# Side-chain substitutions in a nanobody against a fungal RlpA-like protein

The nanobody covered a patch of beta strands and adjoining loops on an RlpA-like double-psi beta-barrel domain-containing protein from Dikarya. This surface mixed nonpolar leucine, phenylalanine, isoleucine and proline side chains with aspartates and an arginine.

Target sequence: MFRSTIISTVLATTYFGTAAAFIGDATLFRPAIGACGAVSVDSDSVVALSPSQYANGTHCLQHILVHANGRTVDAIVVDLCPDCGSGSIALSPSAFFKLAPIDTGTGIIHVTWEFE

Starting nanobody: EVQLVESGGGLVQAGGSLRLFCAASGFTFSYFSMAWLRQAPGKRREWVADITSGGRTNYADSVKDRFTISRDNAKNTVSLQMNSLKPEDTAIYFCARALYSSYNLPLVEEEDYDYWGQGTQVTVSS

In silico complex, binder last:
């Protein structure tokens, strides 16, 4: 006489993008002539990176994906944010308000992001 | 609830000095550019000075070399040291929080600011 054991097969499906993700805060900025040399306007989906991720322009005109509040936006690196800490970014109004359509009385959102 | 409370205004003789203070609460102060604007009687509010989160400063030409903006992120305060005051500096002075970073260009438009204090009166007698 032997008691049957419940076989629970837990399939852990690991979805990994292997790209390194950054964690930080996003603030608003008004684009203009950026450190990458391009001219951008508020309706462009663009980003300014901290000095550490800007890396002397090595990522200029590359795309990032930014995640917050269950939303995602694509933004093009156009500028340096000298006041941003590592992992923190500044987003154009177009990019920022796609992630934060709620009144932004604080003016800051928590983000994760990665290079594409 | 974002709150900005100005103090330090008053009456001063031309050539004198005043120091204005702004106490900030209800937001992560260290992340925002802050500014002083002023409104003289019968005039539009004008930008005077701003300071970025990293401490970079910009000044209107009319106050450059006489006024100094500073911030204390530990105390959540912005200050404006006003030296060599002139009668034309007479105005209500407002502390304001910038909607945008000002690290590249000064934010000179009223629409660049989303929260304001009630203001403090500065009167410079001749």
């Amino acid at each position: 006489m032997f008691r049957s054991t419940i076989i629970s097969t837990v399939l852990a499906t690991t979805y990994f993008g292997t790209a390194a993700a950054f964690i930080g805060d996003a603030t608003l900025f008004r684009p203009a002539i950026g450190a990458c040399g391009a001219v951008s306007v508020d309706s462009d989906s663009v980003v300014a990176l901290s000095p550490s991720q800007y890396a002397n322009g090595t990522h200029c005109l590359q795309h990032i994906l930014v995640h917050a509040n269950g939303r995602t936006v694509d933004a093009i690196v156009v500028d340096l944010c000298p006041d941003c800490g590592s992992g923190s970014i500044a987003l154009s109004p177009s990019a920022f308000f796609k992630l934060a359509p709620i009144d932004t009385g604080t003016g800051i959102i928590h983000v994760t992001w990665e290079f594409e | 609830e974002v709150q900005l409370v100005e103090s330090g205004g008053g009456l001063v003789q031309a050539g004198g000095s005043l120091r204005l203070f702004c106490a900030a609460s209800g937001f992560t102060f260290s992340y925002f550019s802050m500014a002083w604007l002023r409104q003289a009687p019968g005039k539009r509010r004008e930008w005077v000075a701003d300071i970025t989160s990293g401490g970079r400063t910009n000044y209107a030409d009319s106050v450059k070399d006489r006024f100094t903006i500073s911030r204390d992120n530990a105390k959540n305060t912005v200050s404006l040291q006003m030296n060599s005051l002139k009668p034309e500096d007479t105005a209500i002075y407002f502390c304001a929080r910038a909607l945008y970073s000002s690290y590249n260009l000064p934010l000179v438009e009223e629409e660049d600011y989303d929260y304001w204090g009630q203001g403090t009166q500065v009167t410079v007698s001749s």

Every structure and every verdict on binding here came from computation, not experiment. Residues are numbered sequentially along each chain, without an antibody numbering scheme.

In the starting model, the binder's CDR1 lay against target Asp25 and Ile108, and CDR2 met target Pro82 and Asp83. CDR3 reached across the target's Leu28 to Arg30 and Asp79 to Pro82 stretches. This design served as the first running best.

## Threonine 52 to lysine

Predicted affinity for this mutant fell sharply. In CDR2, Thr52 had hydrogen-bonded to target Asp83, but with lysine the nanobody could not be placed reliably. Although its charge should suit an aspartate, lysine was probably too long for a site served by a short hydroxyl side chain.

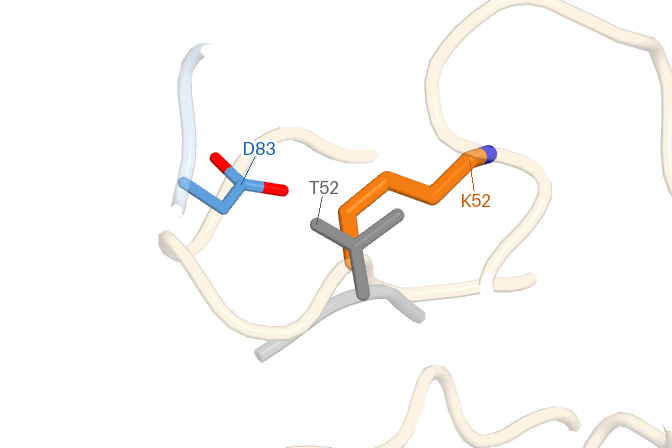
Threonine 52 to lysine beside target Asp83, with the old side chain gray, the new one orange and the target blue. Dashes in these pictures mark polar contacts in a single prediction; the text follows the consensus of the predictions, so the two can differ.

## Tyrosine 100 to methionine

Versus the running best, this mutant was predicted to bind better. Met100 in CDR3 lay against target Leu28, Phe29, Arg30 and Pro93, just as the tyrosine had. Its neighbour Ser101 gained contact with target Phe29 and a main-chain hydrogen bond with Arg30. The backbone of binder Gly54 also bonded to target Asp83, while binder Phe32 lost contact with target Thr106.

A slimmer, flexible side chain may have let the loop settle closer. Met100 was carried forward.

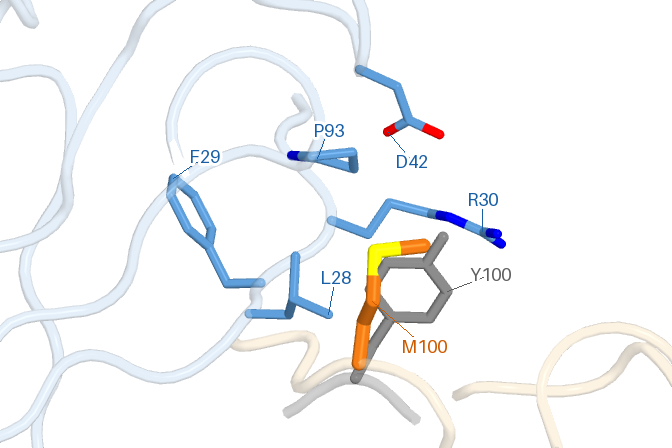
Tyrosine 100 to methionine among target Leu28, Phe29, Arg30 and Pro93.

## Phenylalanine 32 to arginine and tyrosine 103 to asparagine

When these were introduced, the prediction was much looser binding. In CDR1, Phe32 had rested on target Gly107 and Ile108, whereas arginine bonded to the backbone of Gly105. In CDR3, Tyr103 had covered target Phe29, Cys81, Pro82 and Ala90. Asparagine kept only Phe29 of these, adding hydrogen bonds to Asp79 and the Leu80 backbone.

Binder Tyr31 also lost packing, and binder Ser53 its bond to target Asp83. The new polar contacts seemed a poor exchange for aromatic surface, though neither substitution could be blamed alone.

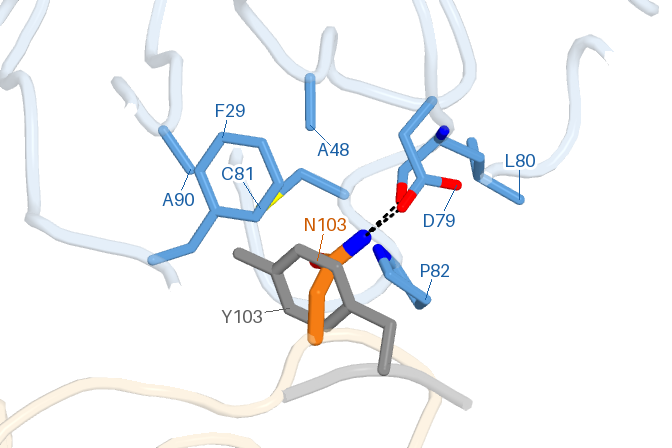
Tyrosine 103 to asparagine with target Phe29, Asp79, Leu80, Cys81, Pro82 and Ala90.

## Methionine 100 to phenylalanine

Predicted affinity for the phenylalanine mutant went down. The ring touched the same target residues as methionine, but binder Ser101 lost its contact with target Phe29 and its main-chain bond with Arg30. Both had also been absent with tyrosine at 100, suggesting that a ring here hindered the adjacent backbone.

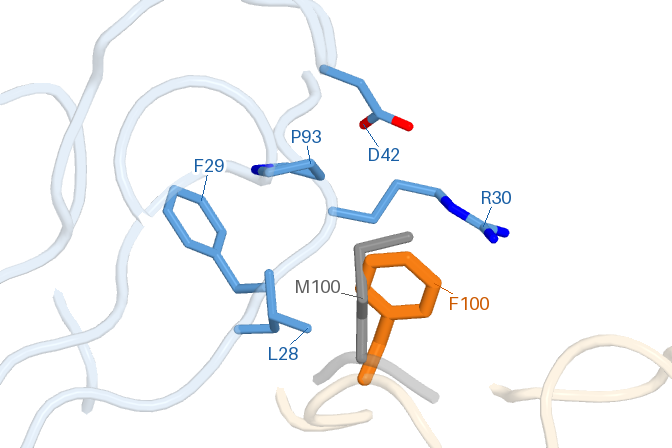
Methionine 100 to phenylalanine among target Leu28, Phe29, Arg30 and Pro93.

## Methionine 100 to isoleucine

Against the running best, isoleucine was predicted to bind far worse. Methionine had fitted along target Leu28 to Arg30 and Pro93, whereas this mutant gave no dependable complex. Being hydrophobic was evidently insufficient, and branching close to the backbone may have crowded the loop.

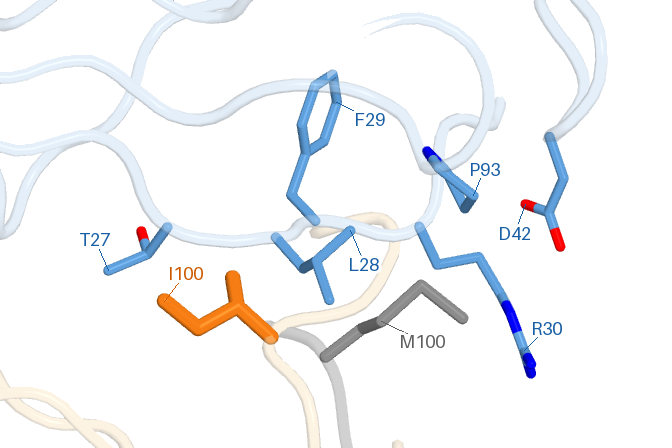
Methionine 100 to isoleucine, laid onto the earlier design's pose, near target Leu28, Phe29, Arg30 and Pro93.

## Tyrosine 31 to lysine and threonine 52 to serine

With this pair introduced, modelled binding tightened. In CDR1, Tyr31 had hydrogen-bonded to target Asp25 and leaned on Asp25, Thr27 and Ile108. Lysine replaced all this with a salt bridge to Asp25. Binder Ser52 kept threonine's hydrogen bond to target Asp83, consistent with a preference for a small hydroxyl side chain.

Binder Tyr103 engaged target Asp79, and binder Asn104 bonded to the backbone of target Arg30. Meanwhile, binder Phe32, Arg56 and Arg97 lost contacts with target Gly107, Asp83 and Gly105, respectively. The new charge pair plausibly helped, but its contribution was not isolated. Both substitutions were carried forward.

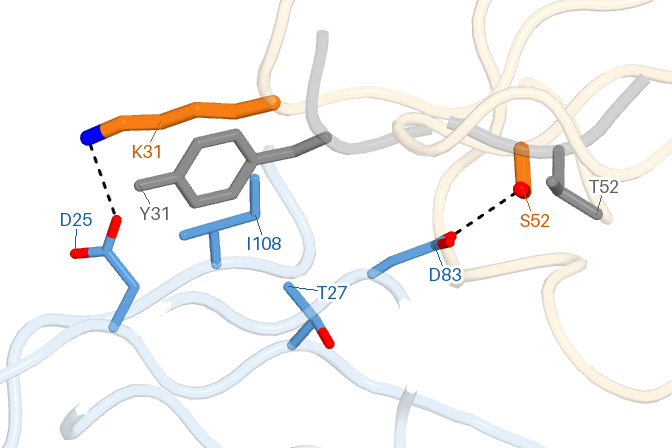
Tyrosine 31 to lysine and threonine 52 to serine with target Asp25, Thr27, Asp83 and Ile108.

## Serine 53 to lysine and tyrosine 103 to histidine

Predicted affinity for this double mutant dropped steeply. In CDR2, Ser53 had only grazed target Asp83. Lysine lay against it without forming a salt bridge, and binder Gly54 lost its backbone bond there. Binder His103 kept the tyrosine's contacts with target Phe29, Cys81 and Pro82 but let go of Asp79.

New contacts from binder Leu99 to target Leu28 and binder Asn104 to target Asp79 did not compensate. Either substitution could have been responsible.

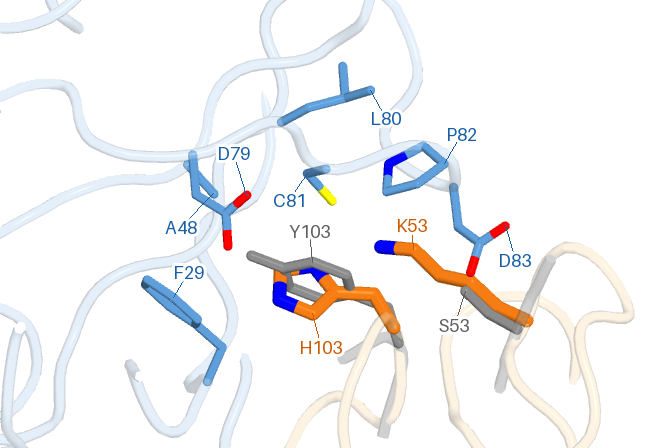
Serine 53 to lysine and tyrosine 103 to histidine with target Phe29 and Asp79 through Asp83.

## Aspartate 114 to serine

Compared with the running best, this mutant bound far worse in the prediction. Asp114, late in CDR3, had merely brushed target Gly105 and Thr106. Serine made no persistent contact, while binder Lys31 gained packing against target Ile108. These contacts did not explain so large a loss.

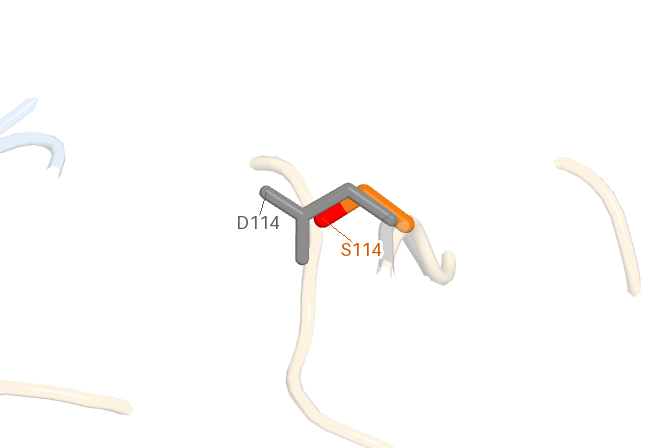
Aspartate 114 to serine, with the old binder laid onto the new pose and no target residue close enough to draw.

## Tyrosine 103 to histidine

When histidine was introduced alone, computed binding became much looser. The smaller ring still met target Phe29, Cys81 and Pro82 but lost both packing and hydrogen bonding with Asp79. Binder Leu105 also came off target Arg30, although binder Lys31 gained contact with target Ile108.

This substitution was therefore costly even without Lys53. The site appeared to need the reach of tyrosine's hydroxyl as well as a ring.

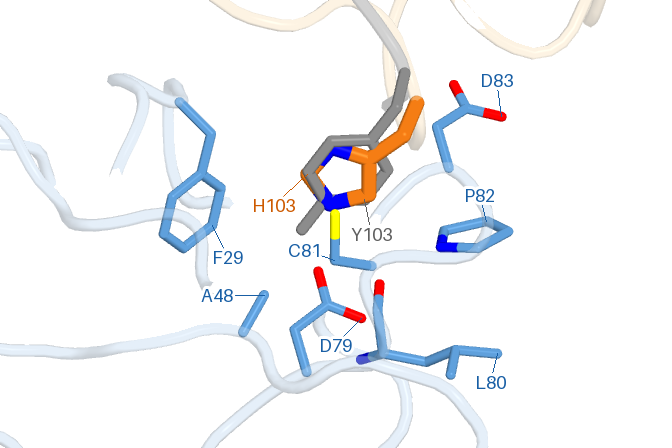
Tyrosine 103 to histidine with target Phe29, Asp79, Cys81 and Pro82.

## Leucine 105 to phenylalanine

Expected affinity for this mutant went down markedly. In CDR3, Leu105 had sat against the target loop at Arg30 and Ala32. Phenylalanine touched only Arg30, and binder Asp112 lost its salt bridge to that arginine. The bulkier ring may have disturbed the arginine's position, spoiling a nearby charge pair.

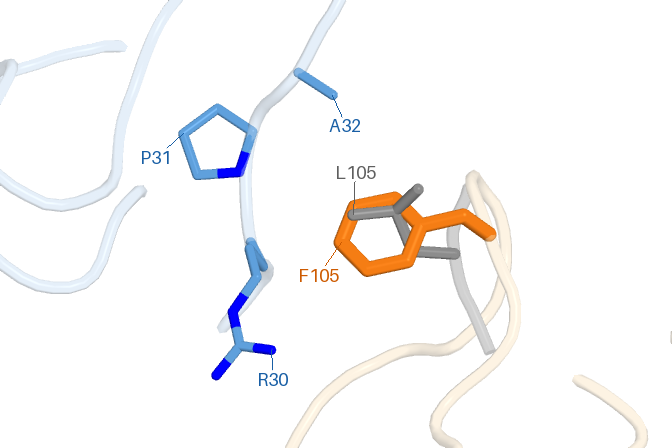
Leucine 105 to phenylalanine beside target Arg30, Pro31 and Ala32.

## Glycine 54 to histidine and aspartate 114 to histidine

Versus the running best, this pair was predicted to bind far worse, and no trustworthy binding mode emerged. The backbone of Gly54 in CDR2 had bonded to target Asp83, while binder Asp114 had lightly touched target Gly105 and Thr106. A side chain at 54 may have distorted the loop, but replacing Asp114 had already proved costly, so the cause remained unresolved.

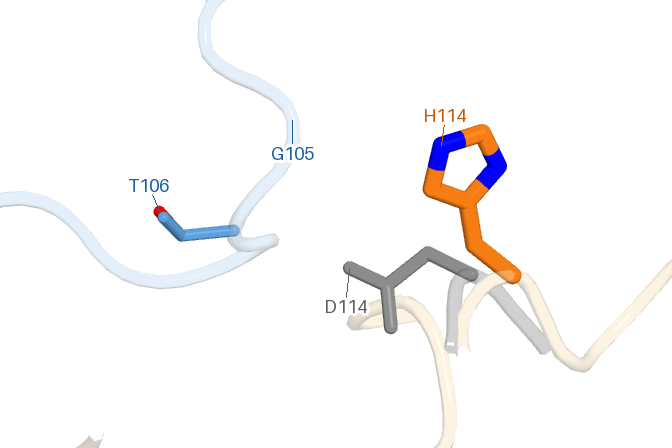
Aspartate 114 to histidine, laid onto the earlier design's pose, near target Gly105 and Thr106.

## Serine 53 to tyrosine

Introducing tyrosine gave much looser predicted binding. Where the binder's serine had skimmed target Asp83, the ring pressed against it, and binder Lys31 gained contact with target Ile108. No lost contact accounted for the result. Covering a carboxylate without offering a hydrogen bond may have displaced its water for little return, as lysine here might also have done.

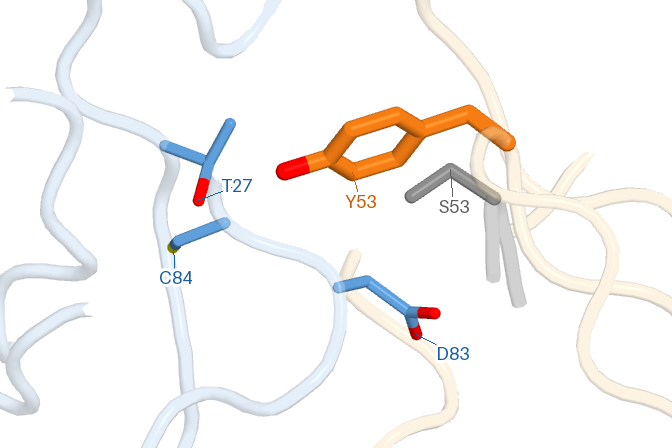
Serine 53 to tyrosine near target Thr27, Asp83 and Cys84.

## Leucine 99 to arginine

Predicted affinity for the arginine mutant went up. In CDR3, Leu99 had made glancing contact with target Leu28 and Gly105 to Gly107, and arginine merely skirted Leu28 and Gly107. With no new bond across the interface, the contacts left the gain unexplained. Arg99 was carried forward.

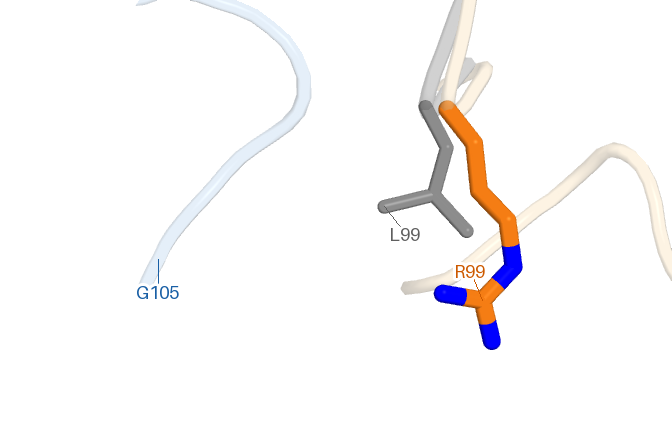
Leucine 99 to arginine near target Gly105.

## Serine 53 to lysine and tyrosine 103 to histidine, with Arg99 present

Against the new running best, this pair was again predicted to bind far worse. Binder Ser53 had by now formed a hydrogen bond to target Asp83, which lysine exchanged for simple packing. Binder His103 again lost target Asp79 while keeping the other ring contacts. Binder Gly54 lost its bond to target Asp83, and binder Met100 its contact with target Phe29. Arg99 apparently could not offset poorer bonding at both aspartates.

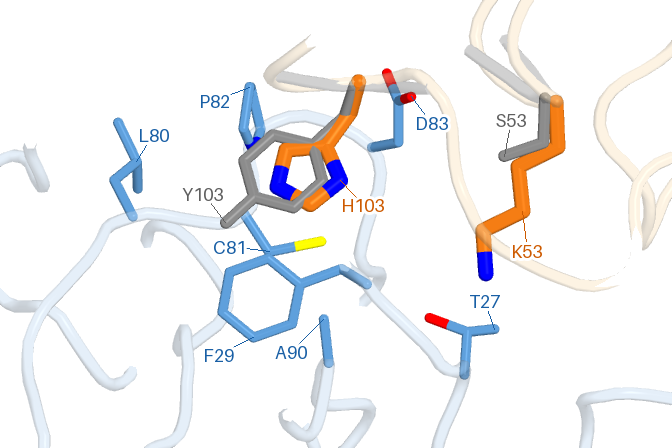
Serine 53 to lysine and tyrosine 103 to histidine with target Phe29, Cys81, Pro82 and Asp83.

## Serine 101 to tyrosine

With tyrosine introduced here, modelled binding loosened greatly. This CDR3 residue kept its main-chain bond with target Leu28 and added one with Arg30. It also lay against target Phe29, Cys81 and Asp83 and hydrogen-bonded to Asp83, which regained a salt bridge with binder Arg56.

However, binder Tyr103 lost contact with target Phe29 and Cys81, as did binder Phe32 with target Thr106. The new ring seemed to compete with Tyr103 for the same surface, so its added contacts may have displaced better ones.

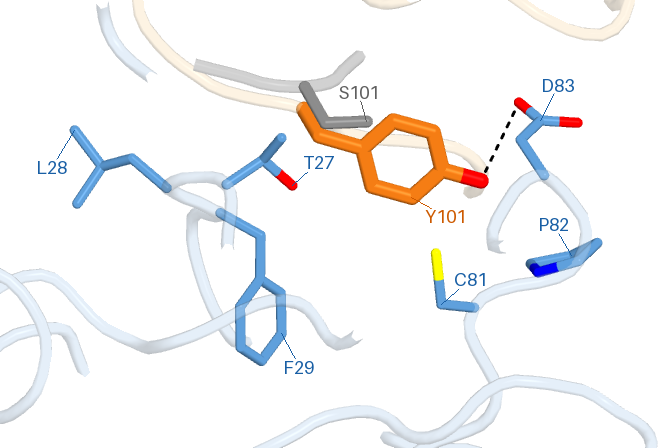
Serine 101 to tyrosine with target Leu28, Phe29, Cys81 and Asp83.

## Tyrosine 103 to glycine

Predicted affinity for the glycine mutant fell heavily, and its position on the target became uncertain. Binder Tyr103 had spanned target Phe29, Cys81 and Pro82 while bonding to Asp79. Removing the side chain probably took away an anchor and made CDR3 more flexible.

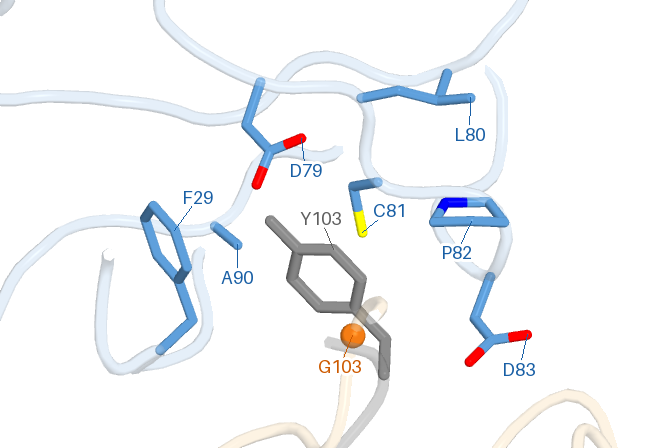
Tyrosine 103 to glycine with target Phe29, Asp79, Cys81 and Pro82.

## The final design and what this target wanted

The best design overall carried tyrosine 31 to lysine, threonine 52 to serine, leucine 99 to arginine and tyrosine 100 to methionine. It was predicted to bind far better than the start, with a confidently modelled interface.

Final nanobody: EVQLVESGGGLVQAGGSLRLFCAASGFTFSKFSMAWLRQAPGKRREWVADISSGGRTNYADSVKDRFTISRDNAKNTVSLQMNSLKPEDTAIYFCARARMSSYNLPLVEEEDYDYWGQGTQVTVSS

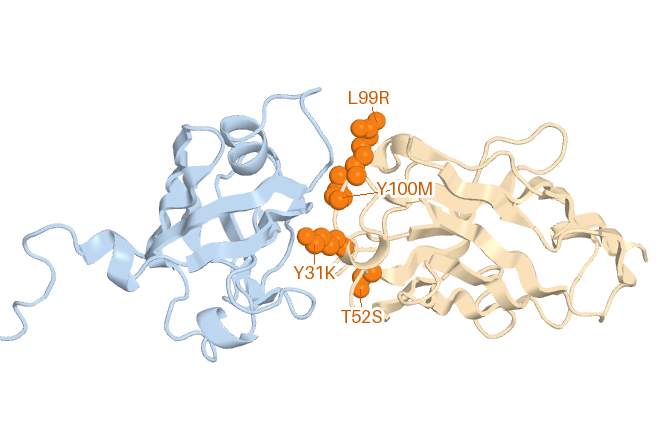
The whole final complex, with the target pale blue, the binder pale orange and the side chains that differ from the start as orange spheres.

In CDR3, the predictions favored a flexible, unbranched methionine at 100 along target Leu28 to Arg30, and a small serine at 101 pairing with the target backbone. They favored tyrosine at 103, with its ring on target Phe29, Cys81 and Pro82 and a hydrogen bond to Asp79. Target Arg30 was well served by packing from binder Leu105, a salt bridge from binder Asp112 and a bond to its backbone from binder Asn104.

In CDR2, the preference was for small residues, with Ser52, Ser53 and the Gly54 backbone all bonding to target Asp83. In CDR1, the favored design paired Lys31 with target Asp25 and laid Phe32 on target Thr106 and Ile108, though neither position was varied alone. Binder Arg99 and Asp114 were preferred for reasons the contacts did not reveal.

The predictions argued against bulky side chains around target Asp83, even positively charged ones. On the binder's CDR3, they disfavored rings or branching at 100, a ring at 101 or 105, the loss of Asp114, and anything that shortened or displaced Tyr103.